The target is nucleoside 2-deoxyribosyltransferase from Falsibacillus albus.

Target sequence: MVRVFIAAPFFSDEQIDRVHRLETALAKNPYVIDIYSARFHQNEQLPFGSHIWRKTTFEQDLKFLRRADVVVTIRDFTGDCMDSGTAFEVGYAYAMQKPIILIEEKDFPPNLMLVESLHAFFKHVEDMATYNFHQMPAIPYEGPMV

Starting minibinder sequence: RKYEVVEADVTPDPEDDDFAVIRVKLDGGYRATVFARRLSGDDDGEADYKPLNVLADDDDVDDEDLKKNLKLRAKVN

Modelled complex:
């Protein structure tokens, strides 16, 4: 049974839709007991954009990232880029030796740092509904990278 | 459950001192980070704080339970 941290942007409607589909897929997976999705933890009790809001949000996200057993990350930004906040979370997860699952639903080659840090690669968030989080099969990325 | 604060380290927010980050040690050896609003002005160097968000370091301590039950009066740095 595993705790999942979702590392993904949710600034645009497209990004929100993709994160929502991932949340839905993970909720169907019998091995997943907890899902942290930052879009449900936006600290609305604090003045948006204030220093205290930024500090609270940072510490909260990092607490649940440290607590997670696995990170599921989505590359979903301009072109072949990853959102910078997402990239920070992936780097932090790698340093803590947490397995990283990368999902790329668009037709852009992933960056070498993501390819070399990932445990498993998928093209569709819906694959998380059936991924065996108990066995954690490694699924390398085999394609062009940047 | 009620938790006794053994130690509190208050860092007022540099842009708005109505808010603070408070690192606490609790009875039983537990630690937490509290993001709080100052409720009162300084009273002999102390103030009351309303926890707005609480992040316990240990999974054995529930964040919302701690937030609800934590009374926090500490020295203002």
């Amino acid at each position: 049974m595993v705790r999942v941290f979702i590392a993904a942007p949710f600034f645009s409607d497209e990004q929100i839709d993709r994160v929502h589909r991932l949340e839905t897929a993970l909720a169907k997976n019998p091995y997943v007991i907890d899902i942290y999705s930052a879009r449900f933890h936006q600290n609305e009790q604090l003045p948006f954009g204030s220093h205290i809001w930024r500090k609270t949000t940072f510490e909260q996200d990092l607490k649940f990232l440290r607590r997670a057993d696995v990170v599921v990350t989505i590359r979903d930004f301009t072109g072949d880029c990853m959102d910078s906040g997402t990239a920070f979370e992936v780097g932090y997860a790698y340093a803590m030796q947490k397995p990283i699952i990368l999902i790329e639903e668009k037709d852009f080659p992933p960056n070498l740092m993501l390819v070399e840090s990932l445990h498993a690669f998928f093209k569709h968030v819906e694959d998380m509904a059936t991924y065996n989080f108990h066995q954690m099969p490694a699924i390398p990325y085999e394609g062009p990278m940047v | 459950r009620k938790y006794e604060v053994v130690e509190a380290d208050v860092t007022p927010d540099p842009e708005d001192d109505d808010f603070a980050v408070i690192r606490v040690k609790l009875d039983g050896g537990y630690r937490a980070t509290v993001f709080a609003r100052r409720l009162s002005g300084d009273d002999d160097g102390e103030a009351d704080y309303k926890p707005l968000n609480v992040l316990a370091d240990d999974d054995d301590v529930d964040d919302e339970d701690l937030k609800k039950n934590l009374k926090l009066r500490a020295k203002v740095n």

All structures and outcomes described here are computed predictions, not laboratory measurements.

## Variant 1: Leu55

Binder leucine 55, on strand 4, is mutated to serine. The leucine rests against Glu59, Gln60 and Lys63 of a target helix. Where this mutation is made, predicted affinity slips, and the starting design remains the parent.

No reliable binding pose emerges. Even polar target residues offer methylene groups to pack against, and serine is probably too short and polar to cover them.

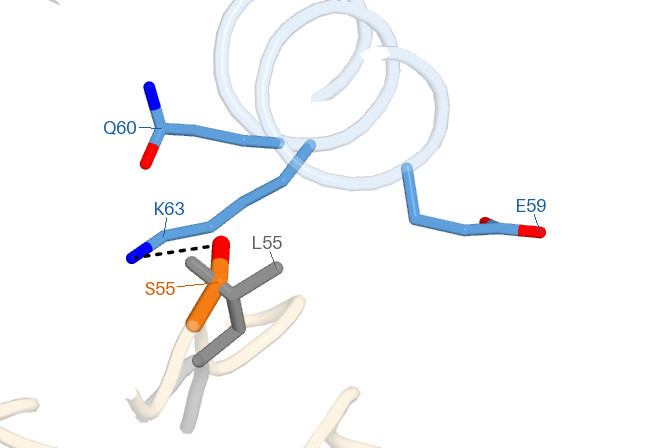
Leucine 55 to serine beside target Glu59, Gln60 and Lys63, with the old side chain gray, the new one orange and target residues blue. Throughout, dashed lines are the polar contacts of just the one model drawn; the text counts only contacts that most of the models share.

## Variant 2: Ala56

Binder alanine 56, on strand 4, is mutated to leucine. Its backbone hydrogen-bonds to target Lys63. In the presence of the leucine, modelled binding appears diminished, and the parent stays.

The variant cannot be placed on the target with confidence. Leucine has the same backbone groups to offer, so its bulk may be hindering the close approach that the bond needs.

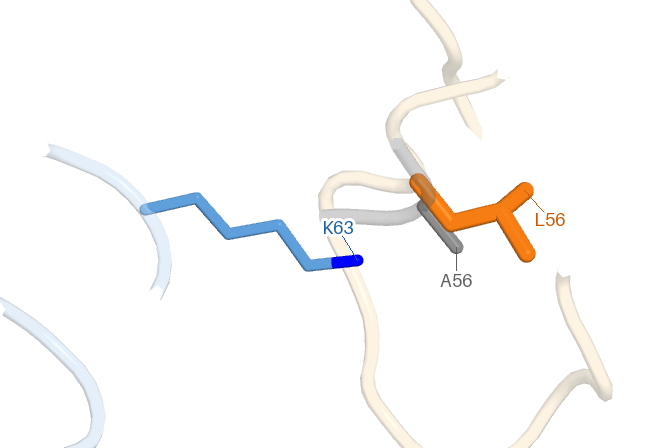
Alanine 56 to leucine, with target Lys63.

## Variant 3: Phe35, Leu52 and Asp63

The binder takes three mutations: phenylalanine 35 to tyrosine, leucine 52 to glutamine and aspartate 63 to asparagine. Phe35, on strand 3, lies against target Lys55, Thr56 and Glu59. Leu52, on strand 4, touches target Leu46 and makes a backbone hydrogen bond to Gln45. Asp63, in helix 1, forms a salt bridge with target Lys63. Evaluated for its effect on binding, the set receives an unfavorable prediction and is dropped.

The new contacts are uncertain. Added polarity at two packing positions and the loss of a charge are all plausible costs, but they cannot be separated.

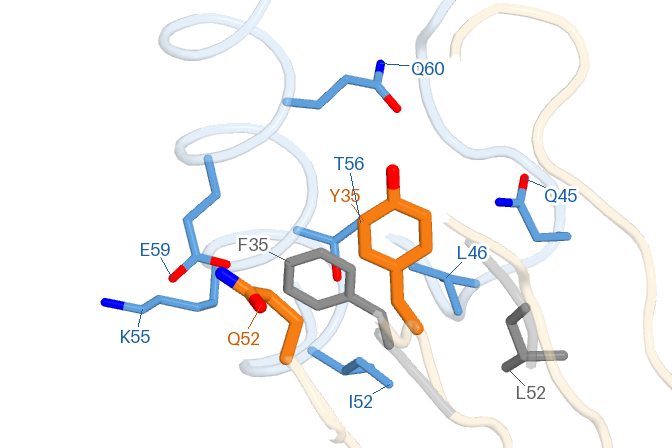
Phenylalanine 35 to tyrosine and leucine 52 to glutamine, among target residues including Gln45, Leu46, Lys55, Thr56 and Glu59.

## Variant 4: Phe35, Leu52 and Leu55

This variant combines phenylalanine 35 to tyrosine, leucine 52 to phenylalanine and leucine 55 to aspartate. Between them, the original binder residues cover target Gln45, Leu46 and the helical face from Lys55 to Lys63. Following these mutations, the target is expected to be bound less well than by the parent, which is retained.

No dependable pose is found. Aspartate would put a negative charge near target Glu59 in place of a nonpolar contact, although either larger aromatic residue could also contribute.

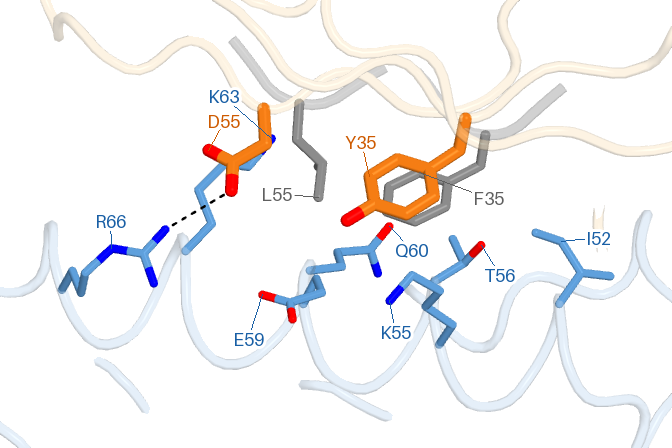
Phenylalanine 35 to tyrosine and leucine 55 to aspartate, with target residues including Lys55, Thr56, Glu59, Gln60 and Lys63.

## Variant 5: Lys25

Binder lysine 25, a strand 2 residue with no lasting target contact, is mutated to threonine. Where this mutation is made, predicted affinity climbs, and the variant becomes the parent.

Thr25 makes no lasting contact either. Elsewhere, binder Asn53 gives up a hydrogen bond to target Asn43 and exchanges its packing against Thr56 for a hydrogen bond. These shifts do not clearly explain the gain, though threonine suits β-strands and may steady the sheet.

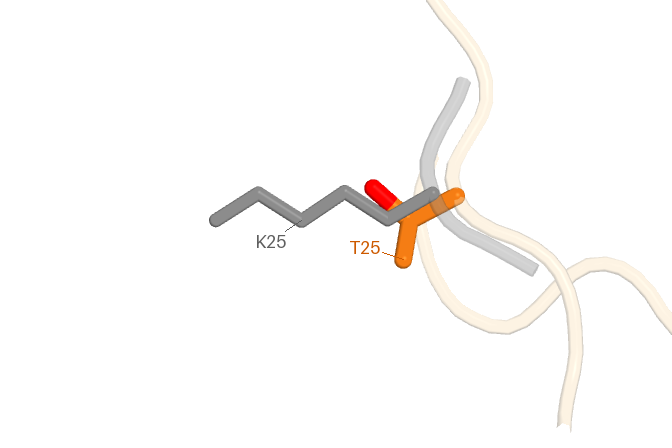
Lysine 25 to threonine, with no target residue near enough to draw.

## Variant 6: Phe35, Ala56 and Asp59

The binder mutations are phenylalanine 35 to tyrosine, alanine 56 to aspartate and aspartate 59 to tyrosine. Phe35 and Ala56 meet the target helix, while Asp59, in a loop, forms salt bridges with target Arg3 and Arg67. When their effect on binding is computed, the call is strongly unfavorable, and none is kept.

The bound arrangement is unresolved. Removing the carboxylate that pairs with the arginines is one likely cost. Tyr35 has appeared only alongside other mutations, so its own effect is unknown.

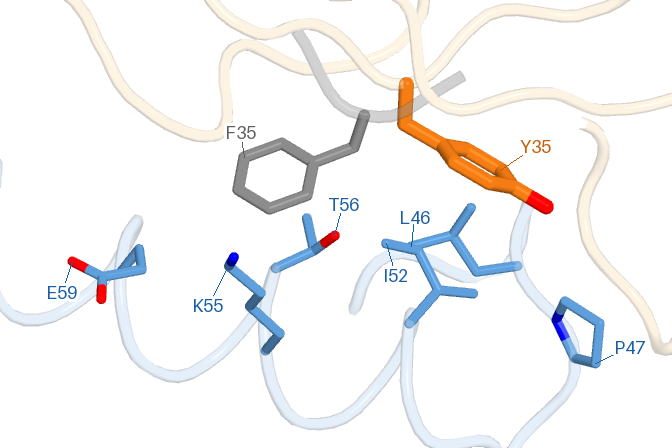
Phenylalanine 35 to tyrosine, with target Leu46, Pro47, Ile52, Lys55, Thr56 and Glu59.

## Variant 7: Asp63

Binder aspartate 63, the salt-bridge partner of target Lys63, is mutated to leucine. Following this mutation, the target is predicted to be bound far more weakly than by the parent, so the aspartate stays.

There is no trustworthy pose to inspect. Leucine is similar in shape to aspartate but uncharged, which suggests that the charge pair matters here.

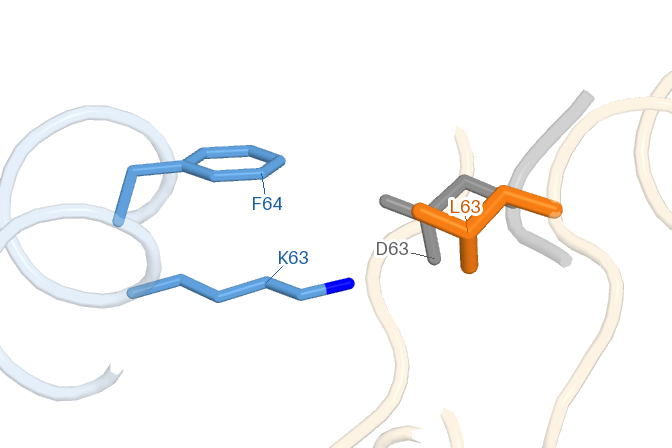
Aspartate 63 to leucine, laid onto the parent's pose beside target Lys63 and Phe64.

## Variant 8: Leu55

Binder leucine 55, which lies against target Glu59, Gln60 and Lys63, is mutated to isoleucine. In the presence of this isomer, computed binding appears greatly diminished, and the parent stands.

The variant finds no convincing position on the target. Isoleucine is comparably nonpolar but branches closer to the backbone. Taken with the serine result, this suggests that the site needs leucine's shape as well as its hydrophobicity.

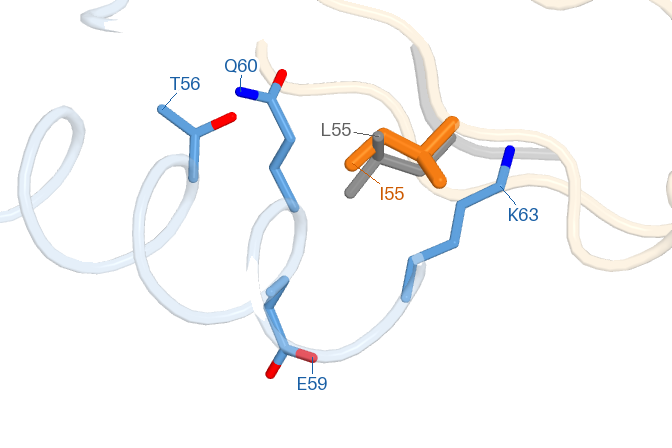
Leucine 55 to isoleucine, laid onto the parent's pose with target Thr56, Glu59, Gln60 and Lys63.

## Variant 9: Phe19, Leu52 and Asp63

Here the binder carries phenylalanine 19 to leucine, leucine 52 to tyrosine and aspartate 63 to glutamate. Phe19, on strand 2, covers target Leu46, Pro47 and Ile52. Leu52 meets target Gln45 and Leu46, and Asp63 pairs with target Lys63. Where these mutations are made, predicted affinity falls steeply, and the parent is unchanged.

No new contacts can be assigned reliably. Two mutations reshape the packing around target Leu46, and the third keeps its charge but extends its reach. Any of them could spoil the fit.

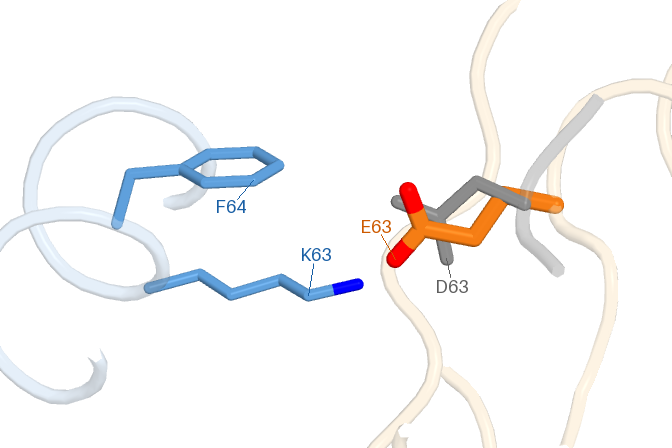
Aspartate 63 to glutamate, laid onto the parent's pose near target Lys63 and Phe64.

## Variant 10: Asp13

Binder aspartate 13 is mutated to serine. From its loop, the aspartate touches target His51 and hydrogen-bonds both to that residue and to the backbone of Ile52. With serine present, modelled binding appears much weaker, and the mutation is discarded.

The pose is uncertain. A carboxylate can accept hydrogen bonds through both oxygens, and the shorter, neutral serine probably cannot bridge the same partners.

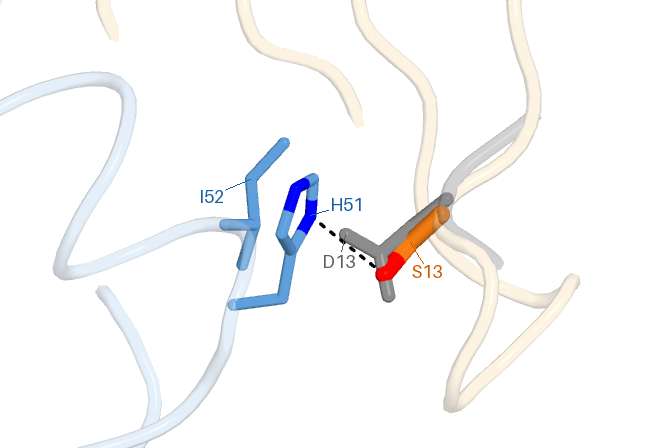
Aspartate 13 to serine, with target His51 and Ile52.

## Variant 11: Asn53

Binder asparagine 53, on strand 4, is mutated to threonine. In the parent it hydrogen-bonds to target Thr56 and Gln60. The mutation is evaluated for its effect on binding, and the prediction is favorable, making this the new parent.

Thr53 hydrogen-bonds to target Asn43 and sits against Thr56. Neighboring binder Leu52 trades its backbone hydrogen bond to target Gln45 for packing. A compact, β-branched residue may suit both the strand and this surface better than an amide does.

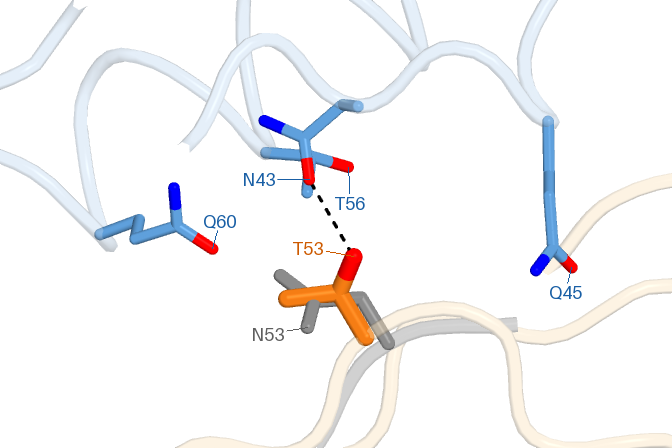
Asparagine 53 to threonine, with target Asn43, Gln45, Thr56 and Gln60.

## Variant 12: Thr53

Binder threonine 53, in contact with target Asn43 and Thr56, is mutated to valine. Following this exchange of a hydroxyl for a methyl, the target is expected to be bound better than by the parent, and valine is carried forward.

Val53 keeps the packing against target Thr56 without the bond to Asn43. Binder Leu52 recovers its backbone bond to target Gln45, and binder Arg23 pairs with target Glu59, as in the starting design, while nearing the like-charged Lys55. The series suggests that compact nonpolar packing is worth more at position 53 than side-chain hydrogen bonds, which must compete with water.

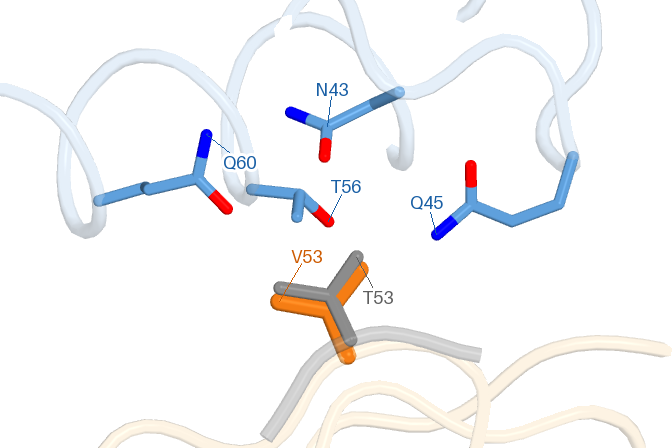
Threonine 53 to valine, with target Asn43, Gln45, Thr56 and Gln60.

## Variant 13: Thr11, Val21 and Lys67

The binder mutations are threonine 11 to aspartate on strand 1, valine 21 to threonine on strand 2 and lysine 67 to valine in helix 1. Val21 only grazes target Ile52 and Lys55, and the other two have no persistent contact. Where all three are made, predicted affinity rises, and they pass into the parent.

Asp11 forms a salt bridge with target Lys55, and Thr21 settles against the same lysine, while Val67 has no regular partner on the target. Fuller engagement of Lys55 is a reasonable explanation, but no single mutation can be credited.

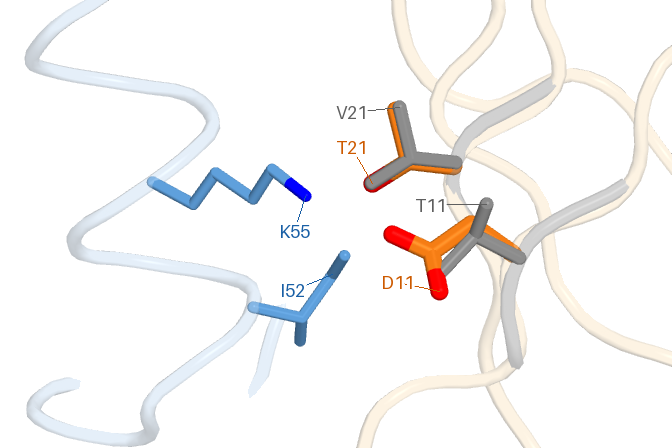
Valine 21 to threonine and threonine 11 to aspartate, with target Ile52 and Lys55.

## Variant 14: Asp65

Binder aspartate 65, in helix 1 and without a stable target contact, is mutated to glutamate. In its presence, computed binding appears essentially unaffected, and the parent is kept.

Glu65 also stays out of steady contact. With the charge conserved and no target surface to fit, the extra methylene probably matters little.

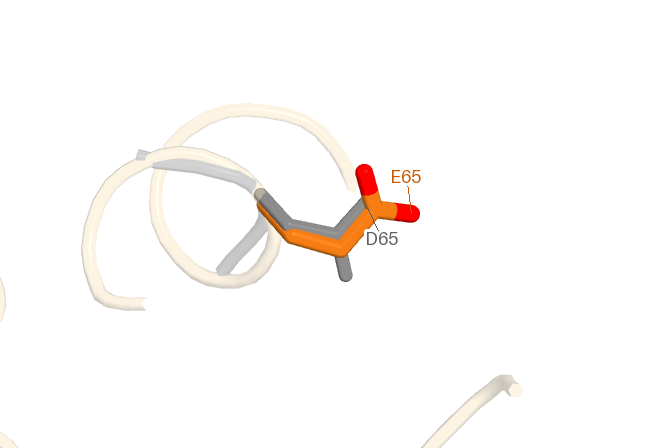
Aspartate 65 to glutamate, with no target residue close enough to show.

## Variant 15: Glu15, Leu55 and Asp59

This variant joins glutamate 15 to tryptophan, leucine 55 to valine and aspartate 59 to threonine. Binder Glu15, in a loop, touches target His51. Leu55 covers target Glu59, Gln60 and Lys63, and Asp59 pairs with target Arg3 and Arg67. Assessed for binding, the combination draws a strongly unfavorable prediction and is set aside.

Trp15 still touches target His51, but Val55 no longer reaches Glu59, and Thr59 leans on Arg67 with neither salt bridge. Binder Asp13 also loses its packing against target Ile52, and binder Arg23 parts from target Glu59 and Lys55. Lost charge pairs and thinner packing probably share responsibility.

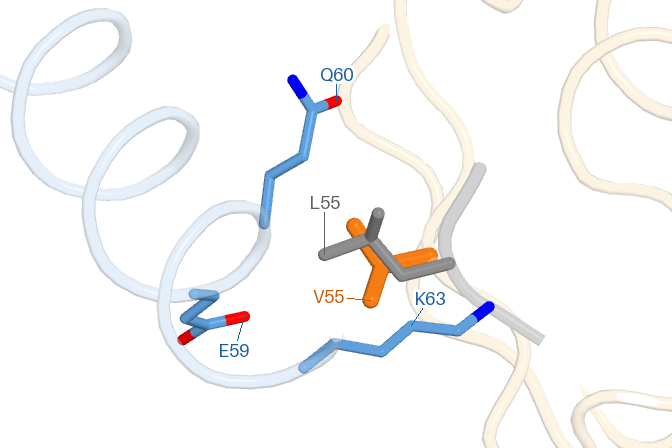
Leucine 55 to valine, with target Glu59, Gln60 and Lys63.

## Variant 16: Glu15, Arg23 and Val53

The binder receives glutamate 15 to isoleucine, arginine 23 to histidine and valine 53 to phenylalanine. Glu15 touches target His51, Arg23 reaches from strand 2 to target Glu59, and Val53 rests on target Gln45 and Thr56. Following these mutations, the target is predicted to be bound far less well than by the parent, which stays.

No pose is secure enough to show why. Phenylalanine may overfill the space that valine fits, and the shorter, mostly neutral histidine is unlikely to keep the salt bridge. A cost from Ile15 cannot be excluded.

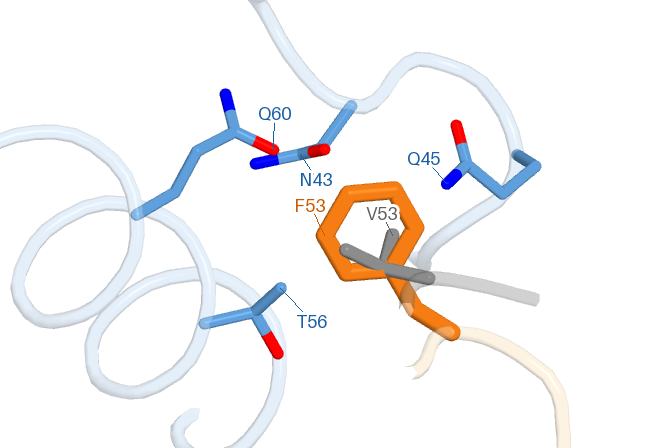
Valine 53 to phenylalanine, with target Asn43, Gln45, Thr56 and Gln60.

## What the predictions favor

The best design overall is variant 13, predicted to bind far better than the starting minibinder. It carries threonine 11 to aspartate, valine 21 to threonine, lysine 25 to threonine, asparagine 53 to valine and lysine 67 to valine.

Final sequence: RKYEVVEADVDPDPEDDDFATIRVTLDGGYRATVFARRLSGDDDGEADYKPLVVLADDDDVDDEDLVKNLKLRAKVN

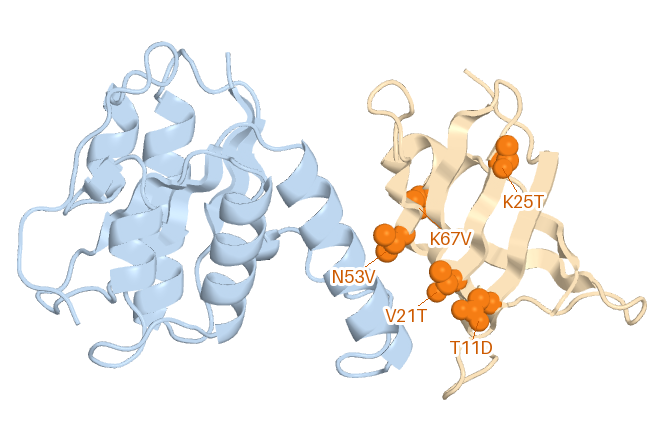
The whole final complex, with the target pale blue, the binder pale orange and side chains that differ from the start as orange spheres.

The predictions favor a sheet that presents closely fitted nonpolar side chains. The clearest cases are leucine at binder position 55, against target Glu59, Gln60 and Lys63, and valine at 53, against target Gln45 and Thr56. A small residue is preferred at 56, where the backbone bonds to target Lys63. Binder Phe19, Phe35 and Leu52 complete the packing, though they are mutated only in combinations.

Around this surface, acidic side chains are favored. Single mutations support binder Asp13 at target His51 and Ile52, and binder Asp63 at target Lys63. Combined mutations give less direct support to Asp59 at target Arg3 and Arg67, to Asp11 with Thr21 at target Lys55, and to the basic Arg23 opposite target Glu59. Threonine is preferred to lysine at binder position 25, despite making no steady contact.

The predictions argue against removing the carboxylates at binder positions 13 and 63, adding bulk at 56 and possibly 53, and shortening or rebranching Leu55, where even isoleucine is a poor substitute.